Researcher: The target is a tetratricopeptide repeat protein from Enterobacteriaceae: CWTKGTRSVMLDTAVKDCTRAIELSEDTSGPLDSRAMVWFRLGRFEDALADLDAVLAAEPGQAASRFLRAVVLQQLRRDAEAASELKIARRITPSV

The starting antibody Fv is: VH: EVQLVQSGAEVKKPGESLRISCKGSGYTFTSSMIEWVRQMPGKGLEWMGDIYTDNSETTYSPSFQGHVTISADKSISTAYLQWSSLKASDTAMYYCARLAYEDEQQRNYWGQGTLVTVSS VL: DIVMTQTPLSLPVTPGEPASISCKSSQSLSLSPGQPPFLTWYLQKPGQSPQLLIYWVSKRASGVPDRFSGSGSGTDFTLKISRVEAEDVGVYYCQNLPQDPLTFGQGTKLEIK

Structure prediction before any mutation:
């Protein structure tokens, strides 16, 4: 569902595919992150935020999800919260 | 193994300039945030500011804004803390630190500290 | 700015007995619902740099003995040492990590009686 989420023409289908992947997965963090990107591209910022909250509750060390959450918060005019997310994300460095 | 090695102790007079350094070593440099922390004699820890070493973006504590300059040379993995004009009240221990997360495990690396003494 | 308030500031303890340190923040340290608060504990042993003990309220850093435990929620946090040993002497700090300026508690000096 990530590939569809990066192409604006297929965003409605991508939401359905990501939702289905969430329903089928024991580890929902990847599909939730992908669906958050699709929500973001659709301008559905509160829906994106809800998915990102779920990702970060389970995996608070996911830098990419934190960067997206910061961007979503900026769109929602919650700039102080976005700044905090960005600073934490910059402290998360993948091995290698 | 990641290590932060700071420059040696300094004895200075008021009005003099000073730059101290913090060199990261270890070939998996996985964090780009370097923090500077002051500890005045017998006192607690005070965050001074930080730098994102990839683009030199800095943030300063309001207490230190305009009093110090934080910089970095990414090519040699070194951060700097600099005063243009020292005051006696700058006498303190200065630490650099990396407050990083790797694989969801927080890993902190602290330099050994640089003692700066400013007196007449 | 988030104010971090520690109590007590001085903590004399008999070896082998428990110790407890309180840290209160002036506002929430969670960035979103369900995330752990970004509350960190350090120990600075005499003559040494600070070292990480606990992060995300309750997670022990690598190499930290299990006699150290952290707990708390909202704005109230506690560090406990179940059985104090001589090597635990030093100053304990709690820290706000997620928001600028990063702030530390005043420190709690743990000493052996």
């Amino acid at each position: 569902c990530w590939t569809k989420g990066t192409r604006s023409v297929m965003l409605d289908t991508a939401v359905k595919d990501c939702t289905r992947a969430i329903e089928l997965s024991e580890d929902t963090s990847g599909p939730l992150d992908s669906r958050a990107m699709v929500w973001f591209r659709l301008g559905r910022f509160e829906d994106a935020l809800a998915d990102l909250d779920a990702v970060l509750a389970a995996e608070p060390g996911q830098a990419a999800s934190r960067f997206l959450r910061a961007v979503v918060l900026q769109q929602l005019r919650r700039d102080a919260e976005a700044a905090s997310e960005l600073k934490i994300a910059r402290r998360i460095t993948p091995s290698v | 193994e990641v290590q932060l090695v700071q420059s040696g102790a300094e004895v200075k007079k008021p009005g003099e300039s000073l730059r101290i350094s913090c060199k990261g070593s270890g070939y998996t440099f996985t964090s780009s945030m370097i923090e500077w922390v002051r500890q005045m004699p017998g006192k607690g820890l005070e965050w001074m500011g930080d730098i994102y070493t990839d683009n030199s973006e800095t943030t300063y504590s309001p207490s230190f804004q305009g009093h110090v300059t934080i910089s970095a040379d990414k090519s040699i993995s070194t951060a700097y803390l600099q005063w243009s004009s020292l005051k006696a009240s700058d006498t303190a221990m200065y630490y650099c630190a990396r407050l990083a997360y790797e694989d969801e495990q927080q890993r902190n690396y602290w330099g050994q500290g640089t003692l700066v003494t400013v007196s007449s | 700015d988030i104010v971090m308030t520690q109590t007590p500031l001085s903590l004399p303890v008999t070896p082998g007995e428990p110790a407890s340190i309180s840290c209160k923040s002036s506002q929430s340290l969670s960035l979103s619902p369900g995330q752990p608060p970004f509350l960190t504990w350090y120990l600075q042993k005499p003559g040494q740099s600070p070292q990480l003990l606990i992060y995300w309220v309750s997670k022990r850093a690598s190499g930290v003995p299990d006699r150290f435990s952290g707990s708390g929620s909202g704005t109230d946090f506690t560090l406990k040492i179940s059985r104090v040993e001589a090597e635990d002497v030093g100053v304990y700090y709690c820290q706000n990590l997620p928001q600028d300026p990063l702030t530390f508690g005043q420190g709690t000096k743990l000493e052996i009686k």

How does it sit?

Modeller: All structures and binding changes here are computed, not measured. Numbering is sequential along each chain; H: and L: mark the heavy and light chains, and target residues have no prefix.

H:Glu35, H:Asp50, H:Glu57 and L:Asp100 form salt bridges with a basic helical patch comprising Lys87, Arg90 and Arg91. L:Leu31 and L:Phe38 rest against Ile88, and H:Tyr101 against Ile92.

Researcher: Take H:p.Ala100Leu + L:p.Pro36Ala. The alanine grazes Arg91, and the proline rests on Pro60. Beneficial, detrimental or neutral?

Modeller: Neutral, by prediction, so the starting design remains the incumbent. H:Leu100 only brushes Arg91 and Thr93, and L:Ala36 loses Pro60. New packing between H:Glu102 and Gly61 may offset that loss.

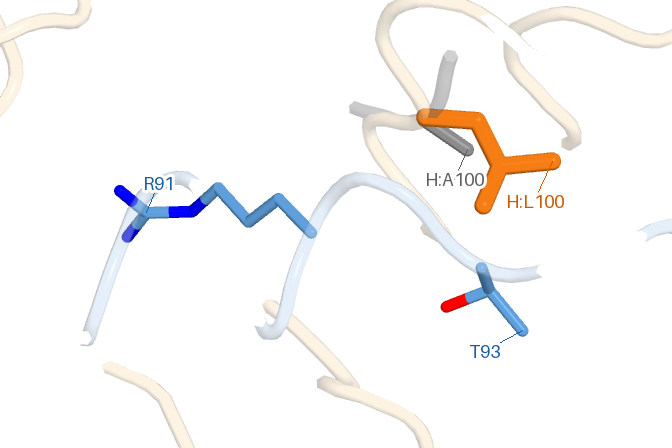
H:p.Ala100Leu beside Arg91 and Thr93, with the old side chain gray, the new one orange and target residues blue. The close-ups each come from a single predicted structure, whose polar contacts are dashed; a bond that most other predictions lack is treated as absent in the text.

Researcher: H:Glu104 lies near the like-charged Glu59, while L:Pro98 contacts Ile88 and makes a backbone hydrogen bond to Ser84. Does H:p.Glu104Ser + L:p.Pro98Leu weaken binding?

Modeller: No, predicted binding is about unchanged, and the incumbent stays. The serine has no stable contact, and the leucine just grazes Ile88. Relief of repulsion may balance the proline's lost contacts.

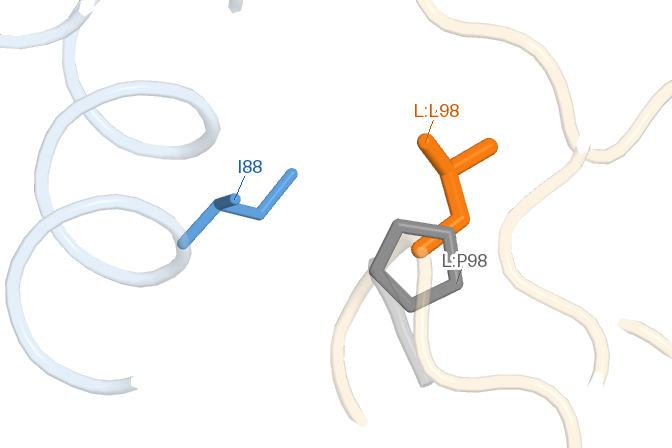
L:p.Pro98Leu near Ile88, with the old binder overlaid on the new pose.

Researcher: L:Pro33 brushes Asp53 and Ala57, and L:Asp100 pairs with Lys87. Should I worry that L:p.Pro33Val + L:p.Asp100Lys might wreck binding?

Modeller: Yes, binding is predicted to worsen greatly, and the mutant is dropped. It has no reliable pose from which to read contacts. Lysine facing Lys87 plausibly turns attraction into repulsion, though the valine may contribute.

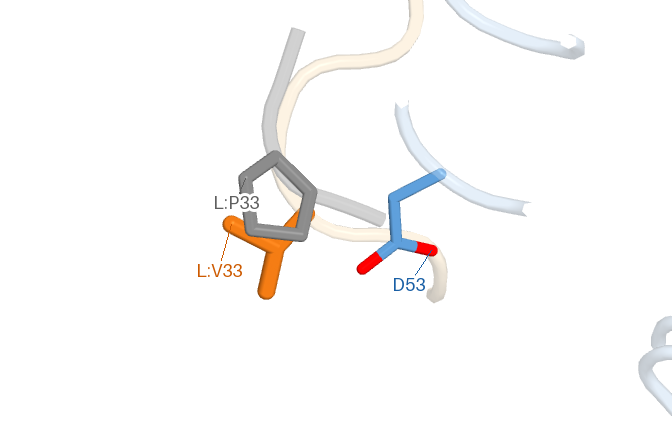
L:p.Pro33Val shown with Asp53.

Researcher: H:Glu102 lightly touches Thr93. Which label fits H:p.Glu102Thr?

Modeller: Neutral in the prediction, so it is not kept. Threonine settles against Ser95, apparently exchanging one minor loop contact for another.

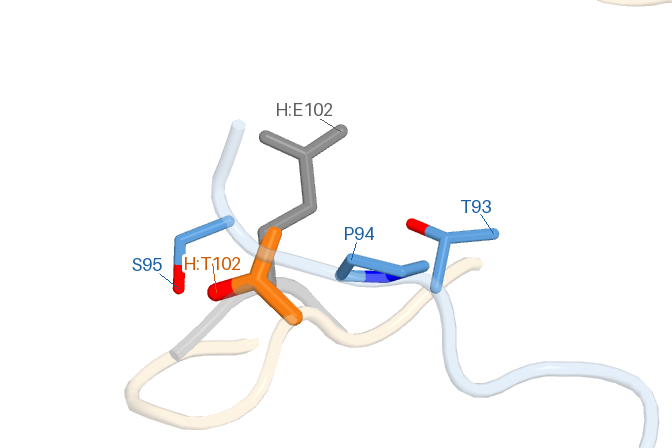
H:p.Glu102Thr beside Thr93, Pro94 and Ser95.

Researcher: H:Gln106 has no lasting target contact, and L:Ser32 skims Asp53 and Arg69. Does H:p.Gln106Leu + L:p.Ser32Gly make a weaker binder?

Modeller: No, a stronger one is predicted, and it becomes the incumbent. The leucine only brushes Ile92, and the glycine Arg69, but the pose shifts. H:Tyr101 gains Gly61, L:Pro33 packs against Asp53, and L:Gln35 hydrogen-bonds to Asp53, while H:Met33 loses Lys87 and L:Leu31 loses Glu85. Glycine's flexibility may let its loop settle closer, but neither substitution can be credited alone.

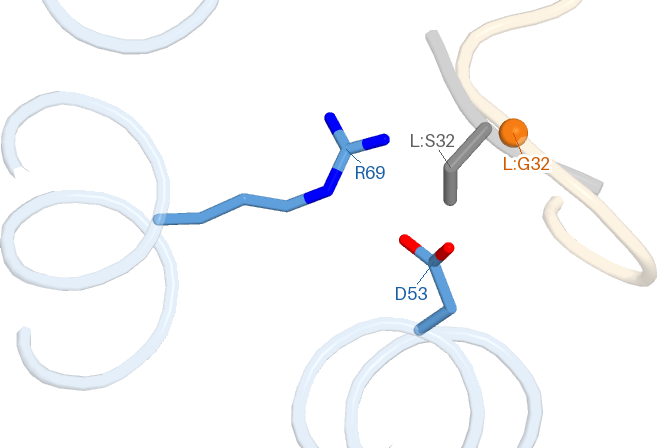
L:p.Ser32Gly beside Asp53 and Arg69.

Researcher: H:Thr59 and L:Asp100 both lie against Lys87, giving a hydrogen bond and a salt bridge respectively. Is H:p.Thr59Ser + L:p.Asp100Leu cause for worry?

Modeller: Yes, binding is predicted to worsen, so the incumbent stands. Serine keeps the hydrogen bond and leucine keeps its position's packing, but the salt bridge and threonine's packing vanish. Both mutants removing L:Asp100 fare worse, suggesting its charge matters, although neither isolates it.

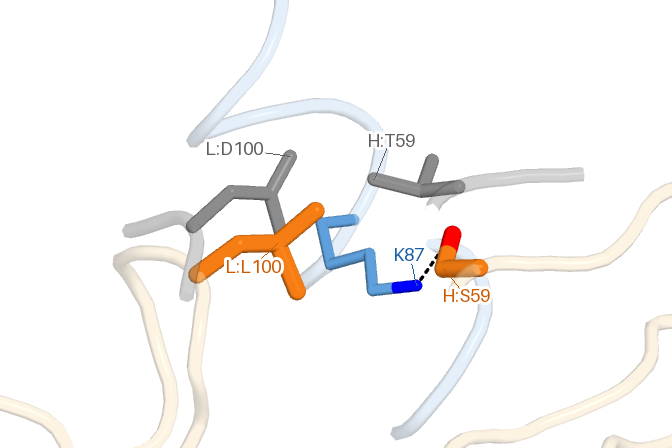
L:p.Asp100Leu + H:p.Thr59Ser around Lys87.

Researcher: H:Thr28 just reaches Ser95. Is H:p.Thr28Asp beneficial, detrimental or neutral?

Modeller: Neutral as modelled, and not carried forward. Aspartate lies against Val96 at the target's end, forming no salt bridge, which may explain the indifference.

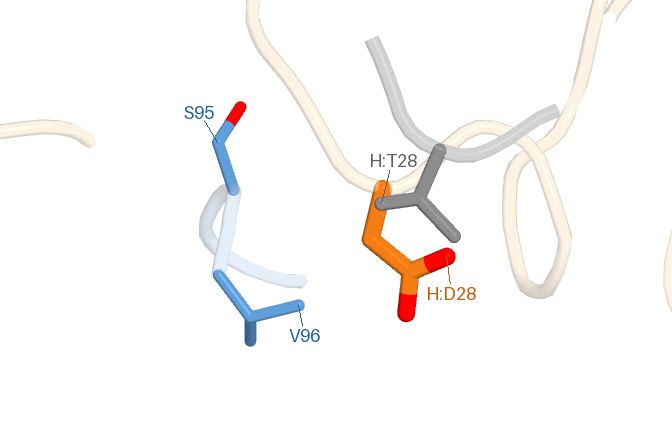
H:p.Thr28Asp beside Ser95 and Val96.

Researcher: L:Pro98 still has its Ser84 backbone hydrogen bond and Ile88 packing. Does L:p.Pro98Ala weaken binding?

Modeller: No, predicted binding strengthens, making this the incumbent. Alanine only grazes Ile88, and L:Gln35 loses its Asp53 bond. However, H:Tyr27 now meets Ser95, H:Tyr101 bonds backbone to backbone with Ile92, and H:Glu102 bonds to Ser95's backbone. A small replacement may let the heavy chain seat better, whereas the bulkier leucine, in its double mutant, brings no gain.

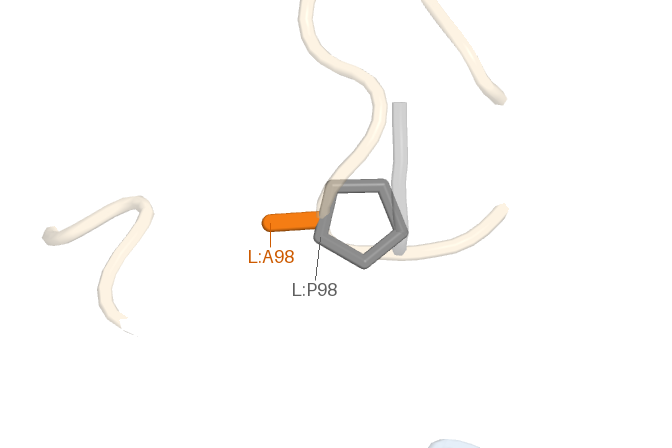
L:p.Pro98Ala with the old binder overlaid on the new pose and no target residue near enough to draw.

Researcher: H:Asp50 bridges to Lys87 and Arg91, while H:Ala100 skims Arg91 through Ser95. Should I worry about H:p.Asp50Lys + H:p.Ala100Gln?

Modeller: Yes, binding is expected to worsen, and both are discarded. Glutamine meets Pro94, while lysine puts positive charge beside Arg91. The pose shifts and H:Glu35 loses its Arg91 salt bridge, though H:Asp54 and H:Asn55 pick up Arg90. Disrupting the acidic cluster is the likely cause, but the glutamine's share is unknown.

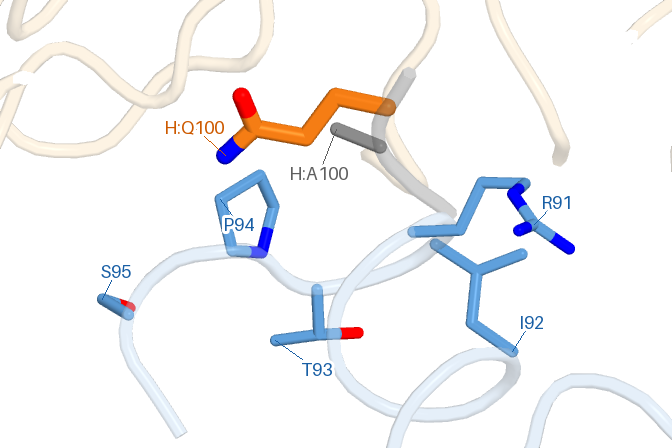
H:p.Ala100Gln beside Arg91 through Ser95.

Researcher: H:Thr59 hydrogen-bonds to Lys87, and H:Arg98 to Ser95. How would you label H:p.Thr59Asp + H:p.Arg98Asp?

Modeller: Detrimental, by prediction, so the incumbent holds. H:Asp59 gains a salt bridge with Lys87, but H:Asp98 loses touch with the target. The pose moves, separating H:Tyr27 from Ser95, H:Met33 from Arg90 and H:Leu99 from Arg91. Those losses seem to outweigh the added charge pairing.

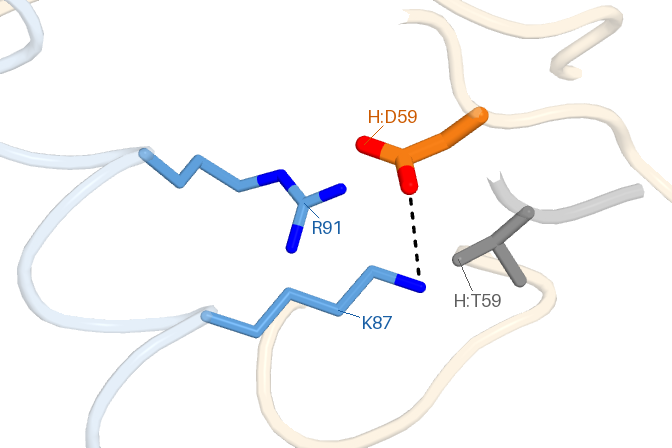
H:p.Thr59Asp beside Lys87 and Arg91.

Researcher: L:Gln35 rests on Leu56 and hydrogen-bonds to Arg66. Does L:p.Gln35His make a weaker binder?

Modeller: No, computed binding is much the same, and glutamine stays. Histidine keeps Leu56, leans on Arg69 and bonds to Asp53 instead, probably an even trade.

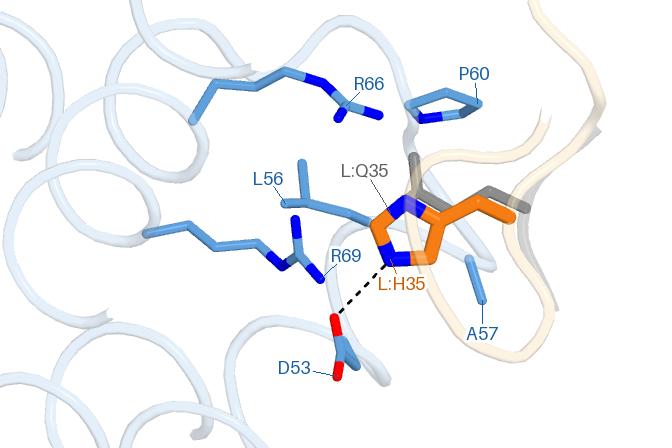
L:p.Gln35His among Asp53, Leu56, Arg66 and Arg69.

Researcher: H:Tyr109 grazes Ser95. Could H:p.Tyr109Phe wreck binding?

Modeller: It is predicted to leave binding about where it is, and tyrosine remains. Phenylalanine makes no lasting contact, suggesting the hydroxyl contributes little.

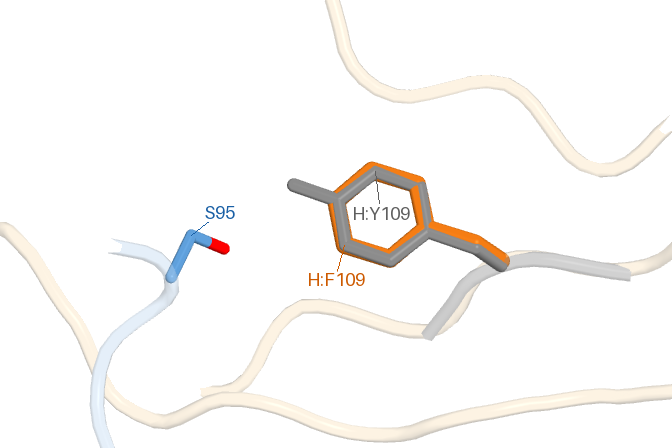
H:p.Tyr109Phe near Ser95.

Researcher: H:Glu57 forms a salt bridge with Arg90. Choose a label for H:p.Glu57His.

Modeller: Neutral as computed, so it is not adopted. Histidine has no steady partner, while H:Arg98 gains packing against Ser95. This salt bridge appears dispensable, or its loss is compensated.

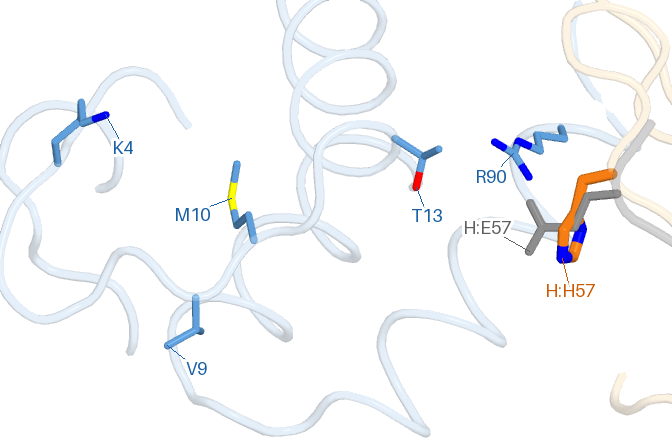
H:p.Glu57His with Lys4, Val9, Met10, Thr13 and Arg90.

Researcher: Returning to L:Gln35, with its Leu56 packing and Arg66 bond, does L:p.Gln35Glu weaken binding?

Modeller: No, predicted binding hardly moves, and the incumbent stays. Glutamate keeps Leu56 and forms salt bridges with Arg66 and Arg69. The cost of stripping water from those charges may cancel the benefit.

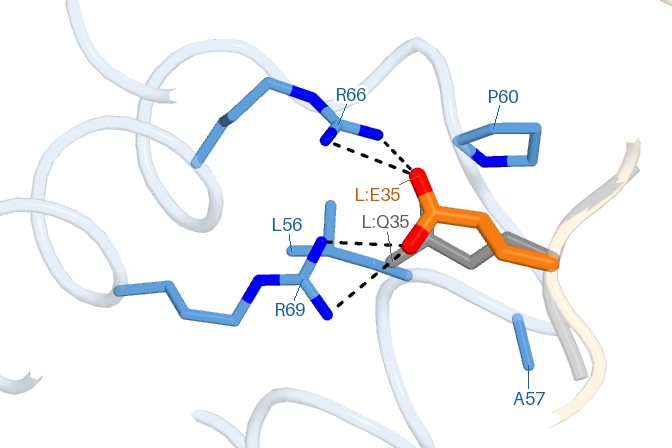
L:p.Gln35Glu among Leu56, Arg66 and Arg69.

Researcher: H:Ser32 brushes Arg90. Should H:p.Ser32Thr worry me?

Modeller: No, it seems to leave modelled binding alone, and serine is retained. Threonine makes no stable contact and H:Tyr27 loses Ser95, so both contacts are probably minor.

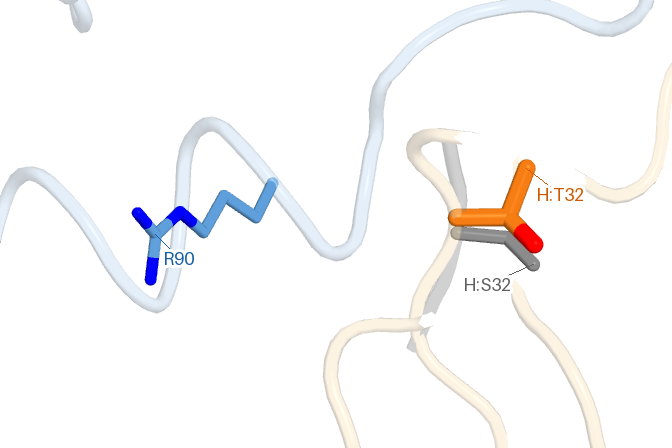
H:p.Ser32Thr near Arg90.

Researcher: Which design comes out best overall?

Modeller: The one carrying H:p.Gln106Leu + L:p.Ser32Gly + L:p.Pro98Ala. Its predicted binding is far better than the starting design's, with a confidently modelled interface. Its sequence is: VH: EVQLVQSGAEVKKPGESLRISCKGSGYTFTSSMIEWVRQMPGKGLEWMGDIYTDNSETTYSPSFQGHVTISADKSISTAYLQWSSLKASDTAMYYCARLAYEDEQLRNYWGQGTLVTVSS VL: DIVMTQTPLSLPVTPGEPASISCKSSQSLSLGPGQPPFLTWYLQKPGQSPQLLIYWVSKRASGVPDRFSGSGSGTDFTLKISRVEAEDVGVYYCQNLAQDPLTFGQGTKLEIK

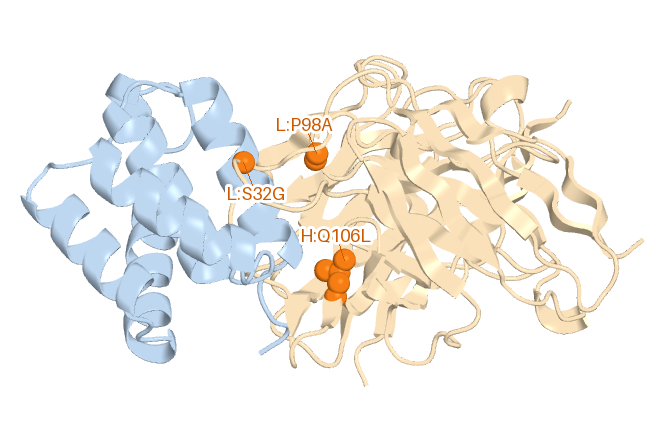
The final complex, with the target pale blue, the binder pale orange and side chains differing from the start as orange spheres.

Researcher: What does this target want from a binder?

Modeller: The predictions favor acidic side chains at H:Glu35, H:Asp50 and L:Asp100, facing the Lys87 and Arg91 patch. Nonpolar and aromatic packing surrounds them: H:Met33 and H:Tyr52 against Arg90, L:Leu31 and L:Phe38 against Ile88, H:Tyr101 against Ile92, and L:Trp56 against Pro60.

They also favor a small residue at L:Ala98, and L:Gly32 together with H:Leu106, apparently for improving contacts elsewhere. L:Gln35 tolerates histidine or glutamate, both preserving Leu56 packing. With the caveat that the evidence comes from double mutants, the predictions argue against placing lysine opposite the basic patch, removing L:Asp100's charge or reversing that of H:Arg98. Extra salt bridges alone are not enough to improve predicted binding.